The target was a bacterial DUF1454 domain-containing protein, and the binder was a nanobody of 114 residues.

Target sequence: MNAVKKTALAALTAGCTLLPVTPVAAGDAVLIPIPCPPETLWLQADAPAFGITIPVMREQFNRNNPSLPLREYKVVASNDITASYLRAATRISPYIYSSAILERDSEKIKSLQLTLLPGADSAAEKTNRALMLAYIKALIIQFEPTLNKNNIDAALSRALATDFKTGTYASQFGALRYLLVVDDKNGVTFAIEPIKLSLSNSDTAQ

Starting nanobody: QVQLVESGGGLVQAGGSLRLSCAASGSISSINSMGWYRQAPGKQRELVAAIFSGGSTQYADSVKGRFTLSRDNAKNTVYLQMNSLKPEDTAVYYCNVLFYAAYWGQGTQVTVSS

Folding the sequences together gives this model.
């Protein structure tokens, strides 16, 4: 059947939601552009958190990845003291840092991020990108230990081969949301975030 | 609106000194967690000096012993004293809230001639 299955379906439905587009064959995760700043996802009043805090995550990560240590995270400044979240961060190298968005009261992780500072193409930048990717892979395995490692490697190789323009890109790979934020002023940020499940909310009438 | 303004750059001969200033204006909530970064042409931006909320400092190995961070809370300003400057210190220098991407300014140029 002439499957002129519509590219019209990619009709740019608005908002900050991940909408399914034409799936990439074989269930491969694909980073697709989204039209909103990434912070809008965790600023929502009902945005979920992982069930763990930074000290718990860090202890587990460092035990499993002794060659990729995470130092103690420290709370960093915020412009909005009334915000329902805290930001904490730690240095990995002069070129790479990790940050986390935390629930203010419980300090559970709403978003766990890695940022590679901006740079030019050079041999040193290649080395820094490789270190960034090693941390990315280790974080994916930490948060989704049941994922097939070959699928993780394939997704990372595909992302590395992609020339992303400035923007925010999202993928649901496994059970979580993954973001890539590309910005010529701020560098490249990768984030792992929980997804809100709306199973219980369907009890309200409609 | 939040602005961070770098100043104090310039041209200096090797072995010389400069003092960079980072003044915060607008509704920035804290200068207590600030970093100085630099980017040379064709190089990646790097963190060179950091001051944390408790006042502790950290420095990149390439600048330890030569660069000193200080803070003046009354002026809402952070300083980077750069001594014994080398040609490889030539870069645009930026200040920002430590490990936070939202407030990059234009930076201040430091050029060290041999």
């Amino acid at each position: 059947m002439n499957a002129v299955k519509k590219t019209a379906l990619a009709a740019l439905t608005a908002g900050c939601t991940l909408l399914p587009v034409t799936p990439v064959a074989a269930g491969d995760a694909v980073l697709i552009p989204i039209p909103c700043p990434p912070e809008t996802l965790w600023l929502q009043a009902d945005a979920p958190a992982f069930g763990i805090t930074i000290p718990v995550m860090r202890e587990q990560f460092n035990r499993n990845n002794p060659s990729l240590p995470l130092r103690e995270y420290k709370v960093v400044a915020s412009n909005d003291i009334t915000a329902s979240y805290l930001r904490a961060a730690t240095r990995i190298s002069p070129y790479i840092y990790s940050s986390a968005i935390l629930e203010r009261d419980s300090e559970k992780i709403k978003s766990l991020q890695l940022t590679l500072l901006p740079g030019a193409d050079s041999a040193a930048e290649k080395t820094n990108r490789a270190l960034m990717l090693a941390y990315i892979k280790a974080l994916i395995i930490q948060f989704e230990p049941t994922l097939n490692k070959n699928n993780i490697d394939a997704a990372l190789s595909r992302a590395l081969a992609t020339d992303f323009k400035t923007g925010t890109y999202a993928s649901q790979f496994g059970a979580l949301r993954y973001l890539l934020v590309v910005d010529d002023k701020n560098g490249v940020t990768f984030a792992i975030e929980p997804i809100k499940l709306s199973l219980s909310n369907s009890d309200t009438a409609q | 609106q939040v602005q961070l303004v770098e100043s104090g750059g310039g041209l200096v001969q090797a072995g010389g000194s400069l003092r960079l200033s980072c003044a915060a204006s607008g509704s920035i909530s804290s200068i207590n967690s600030m970093g100085w970064y630099r980017q040379a042409p064709g190089k990646q931006r790097e963190l060179v000096a950091a001051i944390f909320s408790g006042g502790s400092t950290q420095y990149a190995d390439s600048v330890k012993g030569r660069f000193t961070l200080s803070r003046d809370n009354a002026k809402n300003t952070v300083y980077l004293q750069m001594n014994s400057l080398k040609p490889e210190d030539t870069a645009v220098y930026y200040c920002n809230v430590l490990f936070y991407a939202a407030y990059w300014g234009q930076g201040t140029q430091v050029t060290v001639s041999s």

The site covered target strands that include K74 to A77, R87, A89 and Y97, helical residues such as P38 and E39, and loops around S78, P94, P118 and K185. Numbering runs sequentially along each chain, not by an antibody scheme. All structures and changes in binding were predicted by computation, and none was checked by measurement. Replacements were in the nanobody, each variant built on the best design so far. The starting design had no reliably modelled position on the target.

With G54→R, the predicted association with the target seemed to deteriorate. This put a long, positive side chain at a flexible CDR2 position. Neither version docked convincingly, so no contact could explain the decline.

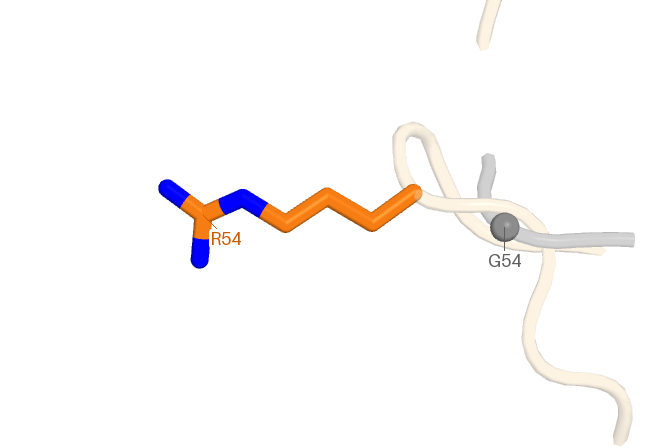
G54→R, with no target residue near enough to draw; close-ups show old side chains in gray, new ones in orange and target residues in blue. Only one of the repeated predictions is pictured each time, with dashes for its possible hydrogen bonds; only those that persist from model to model count as bonds in the text.

S53→T + Q58→W was modelled as a probably worse binder than the start. Both replacements added bulk to CDR2, but the complex remained too uncertain to assign contacts to either.

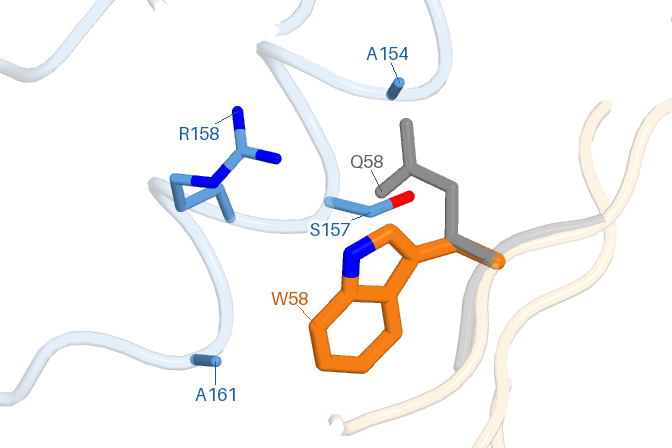
Q58→W with target A154, S157, R158 and A161.

Our model estimated that I28→T + L98→W diminished binding. CDR1 became more polar and CDR3 gained a large aromatic ring, again without a trustworthy placement to interpret.

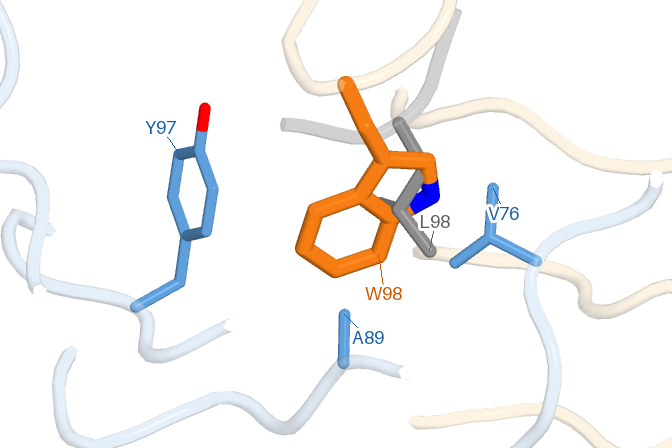
L98→W with target V76, A89 and Y97.

The G54→R + F99→G variant underperformed the starting design in predicted binding. Removing the CDR3 ring at position 99, alongside the arginine tried earlier, left the docking unresolved.

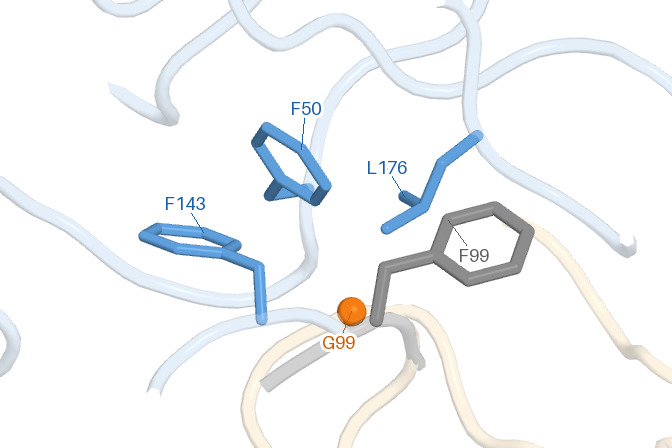
F99→G with target F50, F143 and L176.

S33→N + F99→M, compared with the start, was computed to bind more weakly. An amide in CDR1 and a flexible but still hydrophobic residue at 99 produced no dependable interface. The starting design remained the best so far.

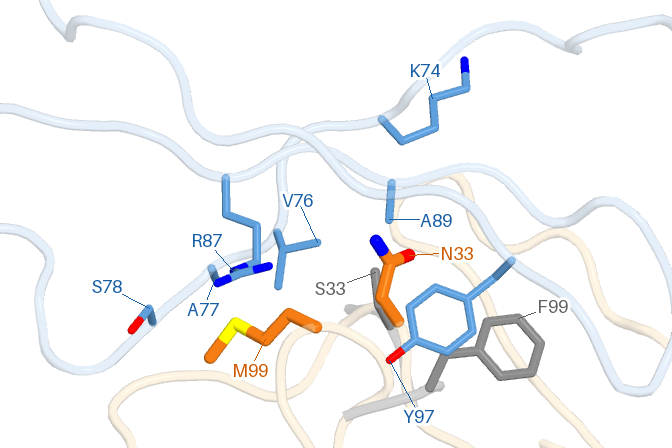
S33→N + F99→M with target K74, V76, A77, S78, R87, A89 and Y97.

Predicted affinity following F99→D + Y103→R turned out far higher, and the nanobody now took up a well-defined position. In CDR3, D99 lay against target R87, formed a salt bridge with it, and hydrogen bonded through its backbone to target Y97. R103 made no lasting contact with the target. A short polar residue plausibly suited the neighborhood of R87 better than phenylalanine, although the two replacements were not tested separately. Both were carried forward.

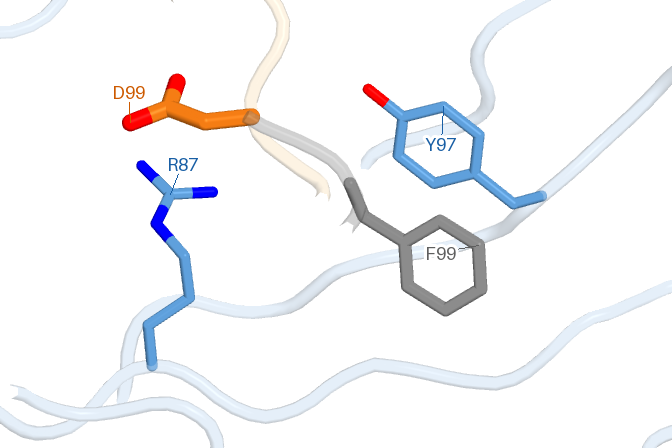
F99→D with target R87 and Y97.

With S53→T + Y100→E, the modelled association deteriorated sharply, and the defined placement was lost. Nanobody S53 had hydrogen bonded to the backbone of target V75. Y100, in CDR3, had packed against target P38, Q113 and T189, hydrogen bonded to both the side chain and backbone of E39, and used its own backbone to bond to N186. Glutamate removed the ring and may have brought like charge near E39, though T53 could also have contributed.

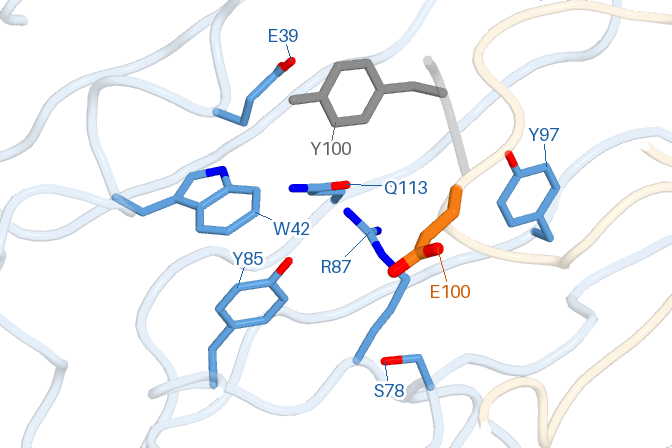
Y100→E with target E39, W42, S78, Y85, R87, Y97 and Q113.

S56→E + Y100→V was predicted to be a much worse binder, with no reliable docking. S56 in CDR2 had only grazed target K74, and the chance of a charge pair there did not rescue the variant. Valine has neither the reach nor the hydroxyl of tyrosine, which was the likelier source of the loss.

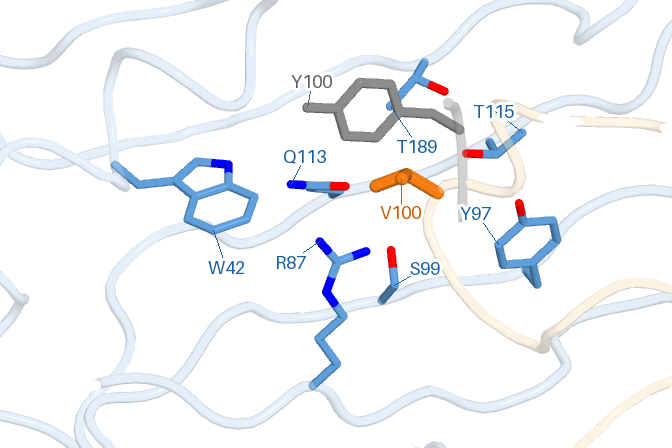
Y100→V with target W42, R87, Y97, S99, Q113, T115 and T189.

Our model estimated that S33→D + Y100→F greatly diminished binding, leaving the complex uncertain. S33 in CDR1 had rested on target V76 and hydrogen bonded to the backbone of V75, a setting probably ill suited to a carboxylate. Phenylalanine kept the ring at 100 but lacked the hydroxyl to bond with target E39. Either change could have been responsible.

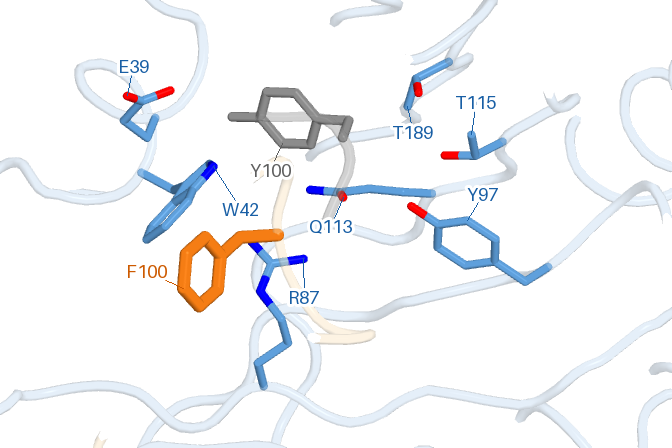
Y100→F with target E39, W42, R87, Y97, Q113, T115 and T189.

The N32→T variant fell far short of the best design so far in predicted binding, and its placement became unreliable. N32 in CDR1 had only brushed target A77, too slight a contact to explain so large an effect.

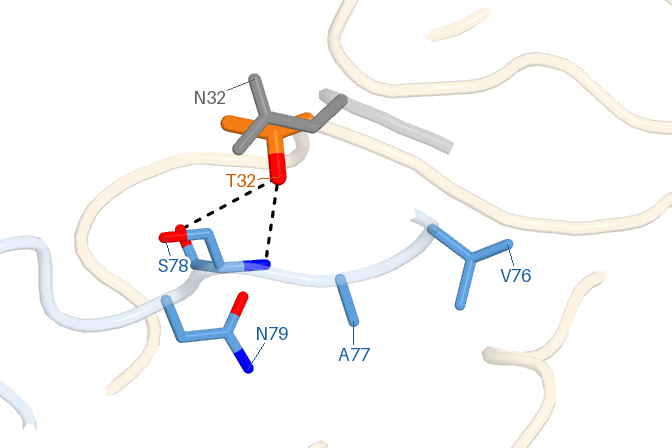
N32→T with target V76, A77, S78 and N79.

N32→H + A102→T, set against the best design so far, was computed to be much weaker and did not dock with any certainty. Besides the light touch of N32 on target A77, the earlier design had a hydrogen bond from the backbone of A102, in CDR3, to target N186. A branched threonine might have disturbed that backbone, but its effect could not be separated from that of the histidine.

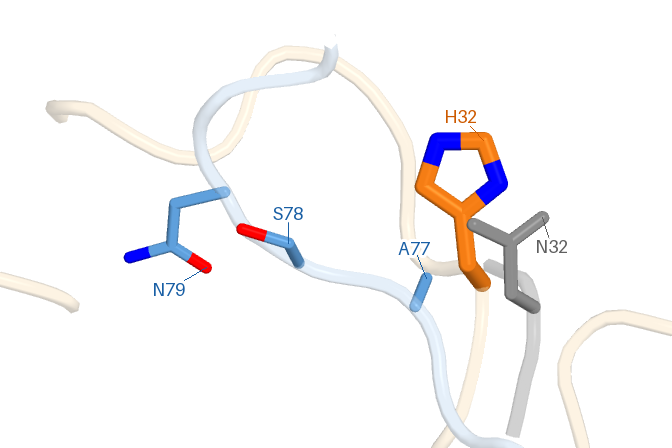
N32→H with target A77, S78 and N79.

Predicted affinity following D99→N turned out far higher. Asparagine kept the packing on target R87 and the backbone hydrogen bond to Y97, while giving up the salt bridge. Elsewhere, nanobody S53 gained packing on target V75 and a backbone-to-backbone hydrogen bond with it. The negative charge was therefore dispensable, and a neutral residue of similar shape may have let the nanobody settle more closely against the strand. N99 was carried forward.

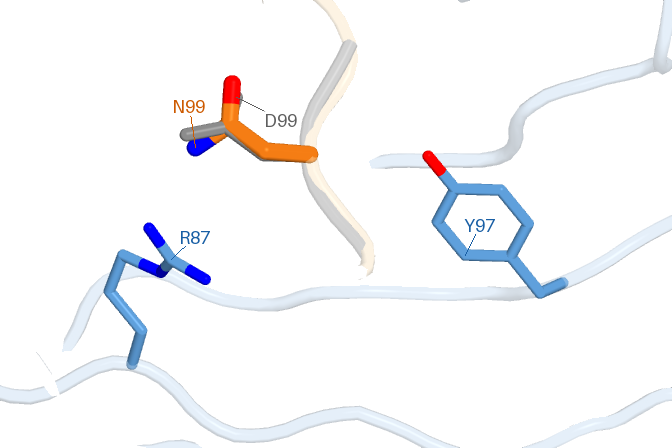
D99→N with target R87 and Y97.

With S30→E + Y100→F, the modelled association deteriorated severely, and the docking was again undefined. S30 in CDR1 had made no steady contact, whereas Y100 still held its packing and its hydrogen bonds to target E39. This second decline with phenylalanine pointed to the tyrosine hydroxyl, although an indirect effect of E30 could not be excluded.

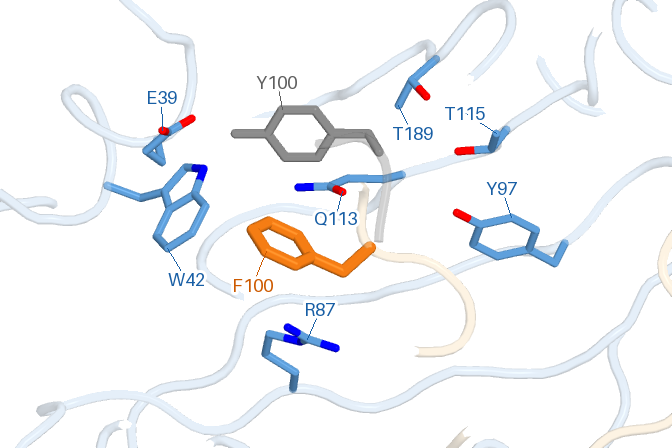
Y100→F with target E39, W42, R87, Y97, Q113, T115 and T189.

N32→T + S53→E was modelled as a probably better binder than the best design so far. Position 32 traded packing on target A77 for glancing contacts with V76 and N79. E53 lost one of the serine's hydrogen bonds to V75 but kept the backbone pairing and packing there. It also reached target S78, packing against it and hydrogen bonding to its side chain and backbone. The longer, hydrogen-bond-accepting glutamate was a plausible source of the gain, especially as N32→T had fared badly alone. That test used the D99 design, however, and E53 was never tried by itself. Both replacements were kept.

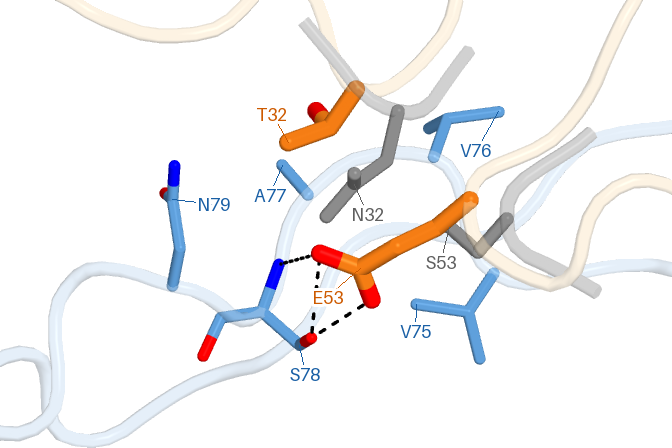
N32→T + S53→E with target V75, V76, A77, S78 and N79.

Our model estimated that F52→N + A101→L greatly diminished binding, with no dependable complex remaining. F52 in CDR2 had covered target K74, V76 and A89, a largely nonpolar surface that a small amide would probably cover poorly. A101 in CDR3 had just skimmed target N186, where leucine may have been too bulky. Neither replacement was kept.

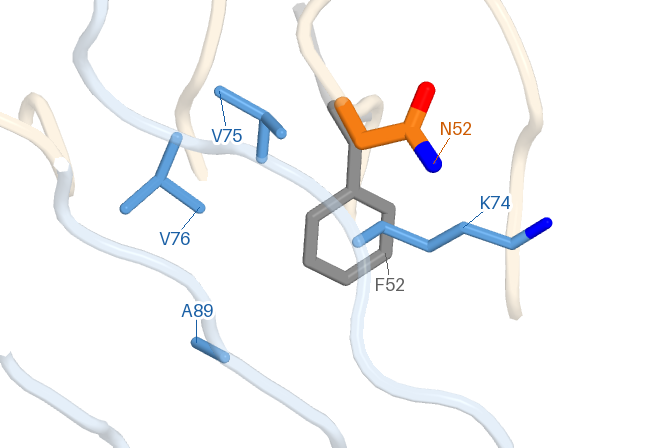
F52→N with target K74, V75, V76 and A89.

The best design overall carried N32→T + S53→E + F99→N + Y103→R. It had a confidently modelled interface and was predicted to bind far better than the start.

Final nanobody: QVQLVESGGGLVQAGGSLRLSCAASGSISSITSMGWYRQAPGKQRELVAAIFEGGSTQYADSVKGRFTLSRDNAKNTVYLQMNSLKPEDTAVYYCNVLNYAARWGQGTQVTVSS

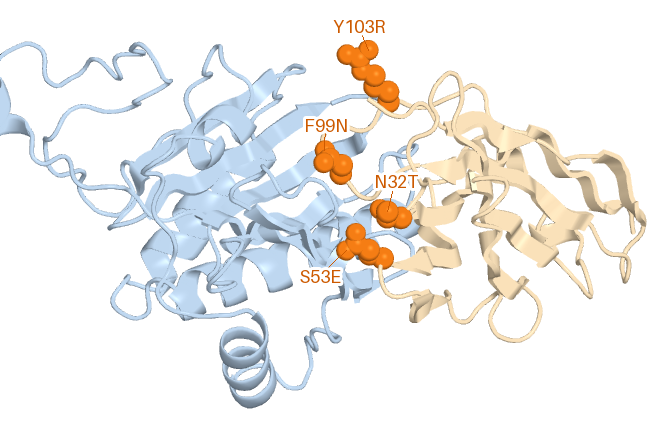
The final complex, with the target in pale blue, the nanobody in pale orange and side chains differing from the start as orange spheres.

For this target, the predictions favored a short polar residue at nanobody position 99 beside target R87, with neutral asparagine preferred to aspartate. They favored tyrosine at 100, its ring packed on target P38 and T189 and its hydroxyl available to E39. Along the target's K74 to S78 stretch, they favored a small serine at 33, an aromatic ring at 52, and glutamate at 53 (paired with T32) to reach S78.

Unaltered framework residues also carried the modelled interface. Nanobody Y37 and Q44 to L47 met the target loops around P94 and P118, and W104 met K185 and N186. In the CDRs, Q58 bonded to target T90 and R91, and L98 packed on A89 and Y97.

The predictions argued against replacing Y100, even with phenylalanine, and against a small polar residue at 52, a carboxylate at 33 or extra bulk at 101 and 102. Each of those cautions rested on paired replacements, so none was established for a single position.